# A minibinder against gluconokinase

The starting design is a 67-residue minibinder that lays its first strand alongside a strand of its target, gluconokinase from Pseudomonadota. A helix, a loop and a second strand touch the surrounding surface. All structures and binding outcomes here are computed by a model, and none is measured.

Target sequence: MSTPIVVMGVSGCGKSTLARDLANRIGRTFIEGDDCHPPANVAKMSAGISLTDDDRRPFLEKVSAALLAAEGGGVASCSALRRRYRDLIRMRCGHVLFVLPIVPYGDLVGRMLGRDHFMPASLLDSQLATLELPTPDEFAVLIDGLMDTPSQVRAVLSAVPDLGIGSLRKPDGYTDMQCSYHE

Starting binder: QDYYERILKILERLRERFPGAALVVLYKYGGRPTLYIYVSDDPEELLERLKEFFKEEGIDVRIVRIN

Predicted complex (target, then binder):
Amino acid sequence: MSTPIVVMGVSGCGKSTLARDLANRIGRTFIEGDDCHPPANVAKMSAGISLTDDDRRPFLEKVSAALLAAEGGGVASCSALRRRYRDLIRMRCGHVLFVLPIVPYGDLVGRMLGRDHFMPASLLDSQLATLELPTPDEFAVLIDGLMDTPSQVRAVLSAVPDLGIGSLRKPDGYTDMQCSYHE
Amino acid sequence: QDYYERILKILERLRERFPGAALVVLYKYGGRPTLYIYVSDDPEELLERLKEFFKEEGIDVRIVRIN
């Protein structure tokens, strides 16, 4: 089974778009993580109320189950803001790549205001306060979320080429050339 | 939070010096992180500034230029 991928981050960072486009590019199933929330979680989020860890547990387990059920491995969008949420997914799924688009606060707010689905700014602030960035001891890609989505997809595949095994060519004009330095 | 702000600073400097360049950082289970830089020109001065930045933050990185 190919490595499952989770595109993580706060609302407005572009995780669903990137996850869908990455999945399509590498011939894998896209899983919209928000579809894995129980109705109680949906009601809380609609009311602008932050989810607790207990609220998140059944959601994270359902995301993990969907990743495992996807033939060839899935690509999910899932906020996964705390290390222990990511560790739960890894405990269920094993080797998992997390991808985090990095977006400035002002751009996040602008993206939220342009959506059809209302989400209060207080919820975004709560998500940013919760966010624990991936650390070097994880398997993760941190990427410029202000790049357009095709560029983000190409960047992920350049950094972890094994994700595209057998069917994808590297984008034109890209050469993987390593420049190492010692401490 | 410190990492987020630090990454945002380096992205801002990257965009300022090399419009259209992008930064991707790969973490691989405690191995040396790899920094991918997408640029059309030789970014040698930028690469040296990026190396110094990550060294000062205590992050040992491997830097890969993508043409």

The binder's Leu23, Val25 and Tyr27 form backbone hydrogen bonds with the target's Asp144, Leu142 and Ala140, respectively. Its first helix covers target Ile102, Pro104 and Leu133, and its second strand meets target Ala155 and Ala159. Each step alters the baseline, meaning the best binder so far.

## The pairing strand and its loop

Step 1 swaps valine 25 to alanine and tyrosine 29 to proline. Val25 pairs with target Leu142, while Tyr29 hydrogen-bonds to target His95 and Glu138 and rests against Phe139. The variant comes out behind in the prediction. No reliable pose emerges, so contacts cannot explain the result, although alanine's low preference for strands may contribute.

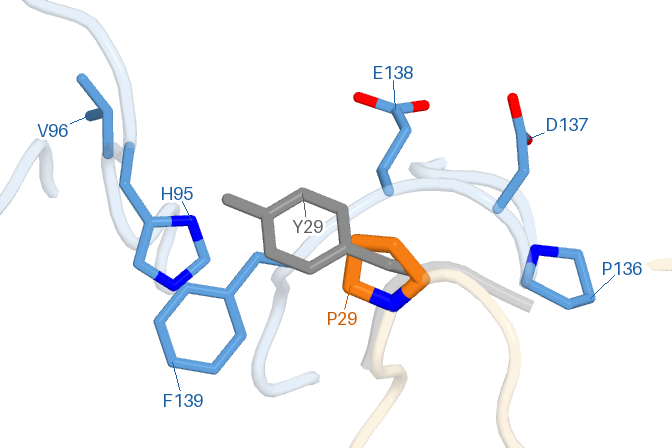
Tyrosine 29 to proline near target His95, Glu138 and Phe139, with the old side chain gray, the new one orange and target residues blue. The close-ups each come from a single predicted structure, whose polar contacts are dashed; the text goes by what most predictions agree on, which may be fewer bonds.

Step 2 combines tyrosine 29 to proline with valine 61 to isoleucine, at a third-strand site with no stable target contact. Predicted affinity is about unchanged. Pro29 lies against target Glu138 and Phe139 without the tyrosine's hydrogen bonds, suggesting that those bonds are dispensable. The starting design remains the baseline.

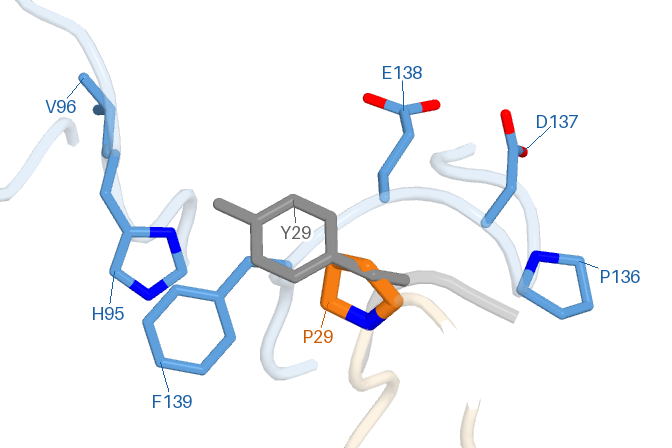
Tyrosine 29 to proline, with target His95 and Pro136 through Phe139.

Step 3 swaps valine 25 to isoleucine, opposite target Leu142, and glycine 31 to lysine, where the loop has no lasting contact. Predicted affinity increases, and both swaps enter the baseline. Ile25 keeps the backbone bond, Lys31 grazes target Pro136, and binder Ile66 gains target Ser158. Isoleucine retains the branching that suits strands while adding bulk, but either swap could be responsible.

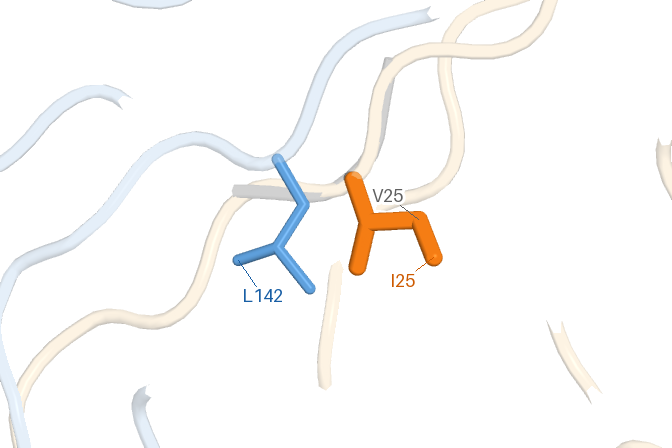
Valine 25 to isoleucine beside target Leu142.

## The helix and loop flanking the strand

Step 4 swaps arginine 15 to isoleucine. Arg15 reaches from the helix to form a salt bridge with target Asp144 and lean on Leu146. Predicted affinity decreases sharply. Ile15 touches both residues but cannot pair with the aspartate's charge, a likely cause. Binder Tyr4 and Lys28 also lose hydrogen bonds to the target.

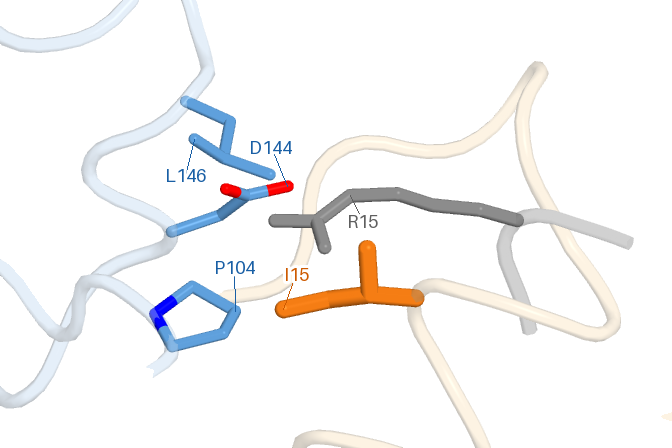
Arginine 15 to isoleucine among target Pro104, Asp144 and Leu146.

Step 5 swaps glycine 30 to asparagine, where the loop backbone bonds to target Pro136. The result is a poorer predicted binder. Asn30 keeps that bond and adds one to the backbone of target Asp137, so the contacts do not explain the decline. The loop may need a shape that glycine adopts more easily.

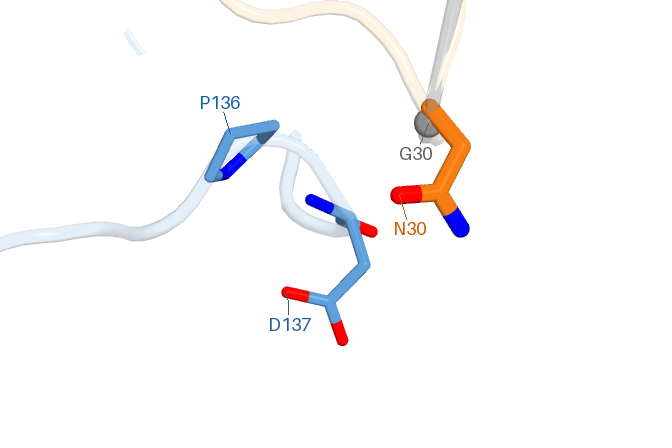
Glycine 30 to asparagine next to target Pro136 and Asp137.

Step 6 swaps leucine 11 to isoleucine and tyrosine 29 to proline. Leu11 lies against target Ile102 and Asp144, and Tyr29 against target His95, Glu138 and Phe139. This design comes out ahead in the prediction and becomes the baseline. The binder shifts, with Ile11 on target Ile102 and Pro29 on target Glu138 and Phe139. Several contacts disappear, so the benefit may lie in a stiffer loop or a better-seated helix, and neither swap alone earns the credit.

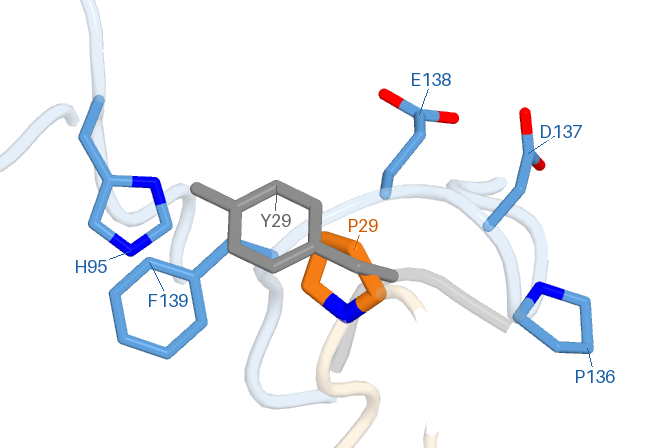
Tyrosine 29 to proline alongside target His95, Asp137, Glu138 and Phe139.

## The sheet and neighboring helix contacts

Step 7 swaps leucine 26 to isoleucine. Leu26, in the pairing strand, brushes a nonpolar target patch that includes Phe139, Val141 and Ala159. The swap is predicted to weaken binding. Ile26 sits more closely against target Val141 and Ala159, so lost contact is not the explanation. Leucine's shape may simply fit with less strain.

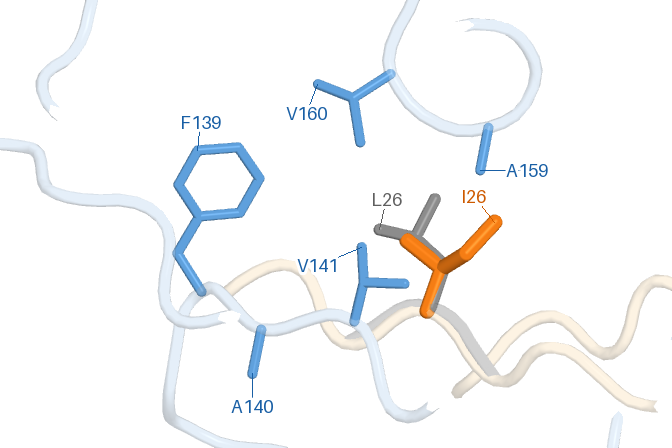
Leucine 26 to isoleucine facing target Phe139, Val141 and Ala159.

Step 8 swaps leucine 8 to isoleucine and tyrosine 27 to tryptophan. Leu8 touches target Pro104, and Tyr27 nestles against target Pro134, Thr135, Pro136 and Leu142. The variant comes out far behind in the prediction. The binder moves, Ile8 only skims target Ile102, and Trp27 loses target Pro134. The larger ring may fit badly, or isoleucine's branching may disturb the helix packing.

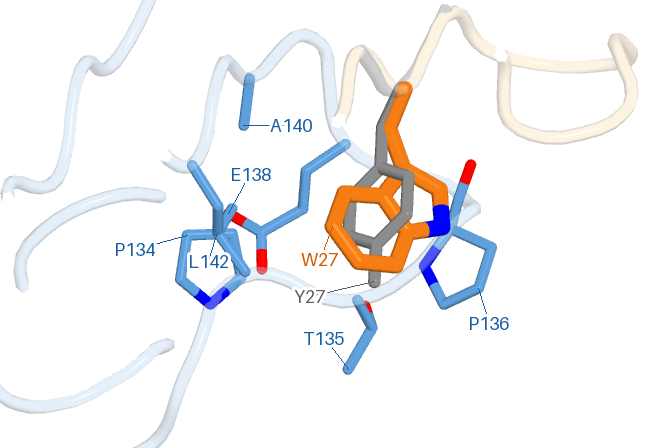
Tyrosine 27 to tryptophan by target Pro134, Thr135, Pro136 and Leu142.

Step 9 swaps aspartate 42 to leucine and valine 61 to isoleucine. Asp42 is a loop residue without a stable target partner, and Val61 now grazes target Tyr181 and His182. The result is a much poorer predicted binder. Neither new residue holds a contact, the pose changes, and binder Ile11 leaves target Ile102. Since Ile61 appears tolerated in step 2, suspicion falls on replacing the polar loop residue, though the baseline has since changed.

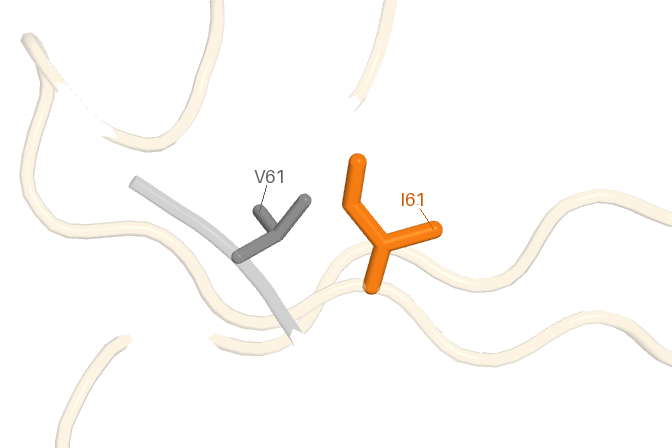
Valine 61 to isoleucine, with the old binder overlaid on the new pose and no target residue near enough to draw.

Step 10 swaps arginine 15 to asparagine, at the salt bridge to target Asp144, and threonine 34 to phenylalanine, at a second-strand site lacking steady contact. Predicted affinity decreases. Asn15 hydrogen-bonds to target Asp144 but loses Leu146, while Phe34 just reaches target Cys179 and Tyr181. Together with step 4, this suggests that a neutral hydrogen bond only partly replaces arginine's charge and reach.

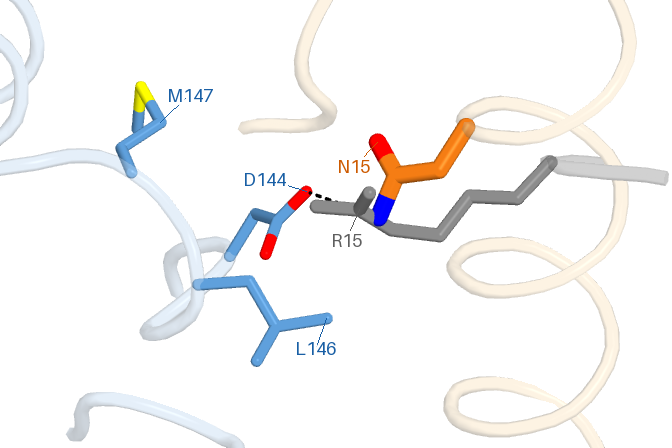
Arginine 15 to asparagine near target Asp144, Leu146 and Met147.

Step 11 swaps arginine 62 to leucine in the third strand, where Arg62 lightly touches target His182. The swap is predicted to strengthen binding and joins the baseline. Leu62 only brushes target Ser180 and His182, while binder Pro29 gains target Asp137. The improvement belongs to this single swap, but such light contacts leave its cause unclear.

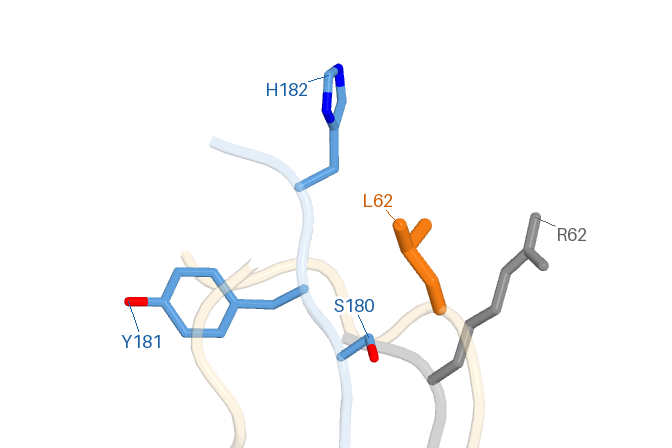
Arginine 62 to leucine beside target Ser180, Tyr181 and His182.

## The aromatic contacts and the pairing strand

Step 12 swaps isoleucine 25 to alanine, opposite target Leu142, and tyrosine 27 to phenylalanine, against target Pro134 through Pro136. Predicted affinity decreases greatly. Both backbone bonds and the ring's contacts survive, but the binder shifts and its helix loses contacts with target Pro104 and Asp144. The removed atoms may help position the helix.

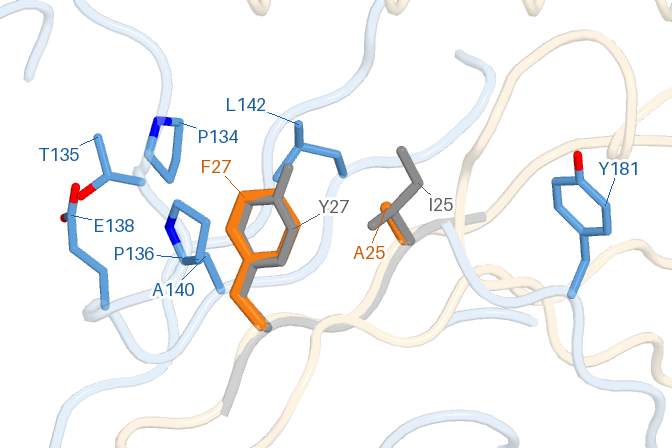
Tyrosine 27 to phenylalanine and isoleucine 25 to alanine, with target Pro134, Pro136, Ala140 and Leu142.

Step 13 pairs isoleucine 25 to alanine with tyrosine 4 to proline. Tyr4 hydrogen-bonds to the backbone of target Val103 and covers target Leu128, Leu131 and Leu133. The design comes out behind in the prediction. Pro4 retains only Leu133, probably a costly loss of packing. Ala25 keeps its backbone bond, but binder Leu8 and Ile11 lose the same contacts as in step 12, hinting that bulk at position 25 supports the helix.

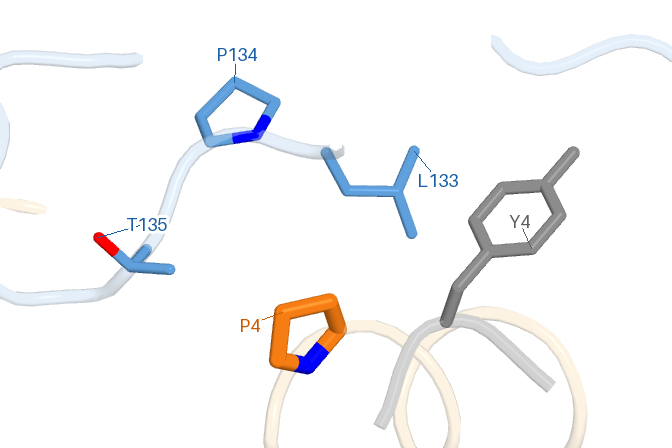
Tyrosine 4 to proline near target Leu133, Pro134 and Thr135, with the old binder overlaid on the new pose.

Step 14 swaps tyrosine 27 to phenylalanine and tyrosine 38 to phenylalanine. Tyr27 lies on the target's proline-rich loop, and Tyr38 on target Ala155 and Tyr174. This is a far poorer predicted binder. Phe27 keeps its partners, whereas Phe38 trades target Tyr174 for Arg154 and Ser158. Either missing hydroxyl could matter.

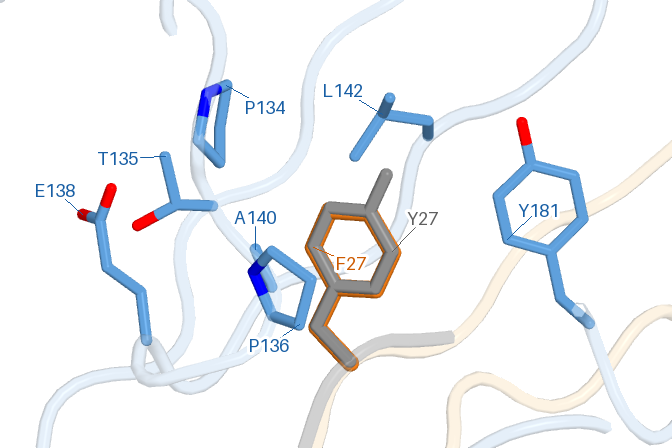
Tyrosine 27 to phenylalanine among target Pro134, Thr135, Pro136 and Ala140.

Step 15 swaps only tyrosine 27 to phenylalanine, against that same loop and target Leu142. Predicted affinity decreases. Phe27 preserves the packing and backbone bond, although binder Ile11 loses target Asp144. The hydroxyl therefore seems useful in a way the ring's contacts do not reveal. The larger drop in step 14 suggests that Phe38 adds its own cost.

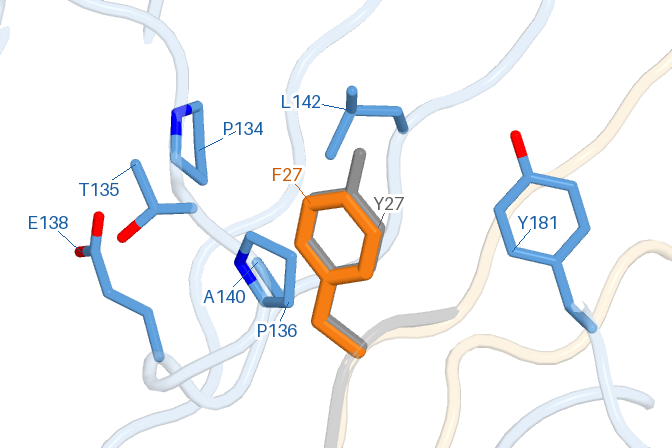
Tyrosine 27 to phenylalanine, with target Pro134 through Pro136, Glu138 and Leu142.

Step 16 swaps leucine 26 to histidine and leucine 62 to methionine. Leu26 skims the patch around target Val141, and Leu62 skims target Ser180 and His182. The pair is predicted to weaken binding substantially. His26 presses on target Val141, Met62 has no lasting contact, and binder Tyr36 loses target Ala159. A polar ring in a nonpolar patch is a plausible cause, though the swaps are not separated.

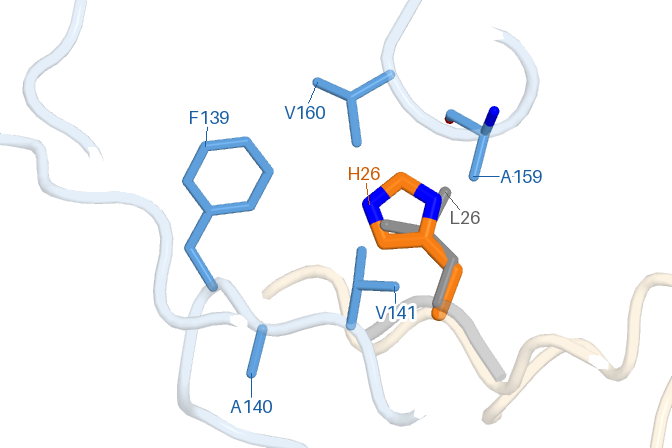
Leucine 26 to histidine facing target Phe139, Val141, Ala159 and Val160.

Step 17 combines alanine 22 to glycine with tyrosine 27 to phenylalanine. Ala22 rests on target Asp144 and Met147, at the opposite end of the strand from Tyr27. The variant comes out behind in the prediction. Phe27 keeps its contacts, Gly22 scarcely reaches its partners, and the pose shifts. Phe27 alone gives a similar outcome, so glycine's effect is uncertain.

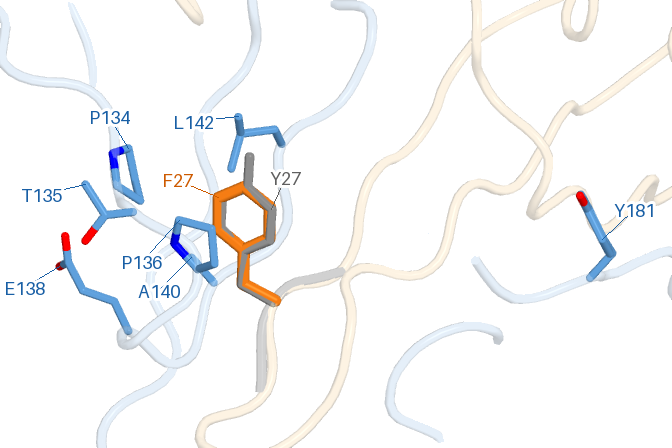
Tyrosine 27 to phenylalanine near target Pro134, Pro136, Ala140 and Leu142.

## The interface as a whole

The best design is the baseline from step 11, a far better predicted binder than the start. It carries leucine 11 to isoleucine, valine 25 to isoleucine, tyrosine 29 to proline, glycine 31 to lysine and arginine 62 to leucine.

Final binder: QDYYERILKIIERLRERFPGAALVILYKPGKRPTLYIYVSDDPEELLERLKEFFKEEGIDVLIVRIN

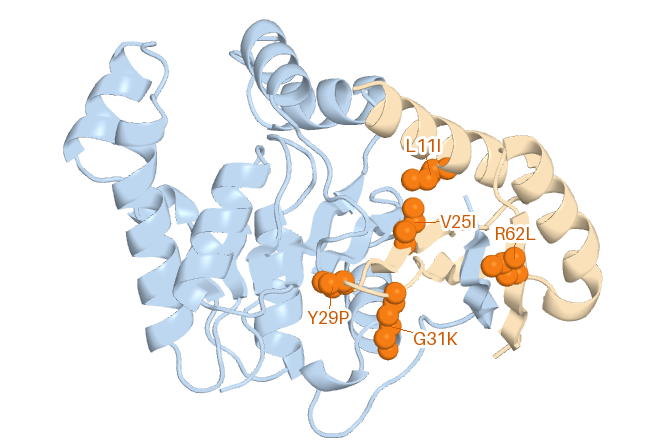
The final complex, with the target pale blue, the binder pale orange and side chains that differ from the start as orange spheres.

The predictions favor a binder strand paired with target Ala140 through Asp144. Along it, they prefer a branched nonpolar residue at 25, leucine at 26, and tyrosine at 27 against the target's proline-rich loop. On the binder's helix, they favor a long, positive Arg15 for target Asp144, an aromatic Tyr4 over the target's leucines, and nonpolar residues at 8 and 11. In the confidently modelled final complex, the binder's other strands meet target Tyr174 through Cys179, with tyrosine preferred at binder position 38 and leucine at 62. The binder's loop accepts proline at 29 but does better with glycine than asparagine at 30.

The predictions argue against removing the charge at 15, replacing Leu26, or changing the ring at 27. Alanine at 25, proline at 4 and leucine at 42 also look unfavorable, although that evidence comes only from paired swaps.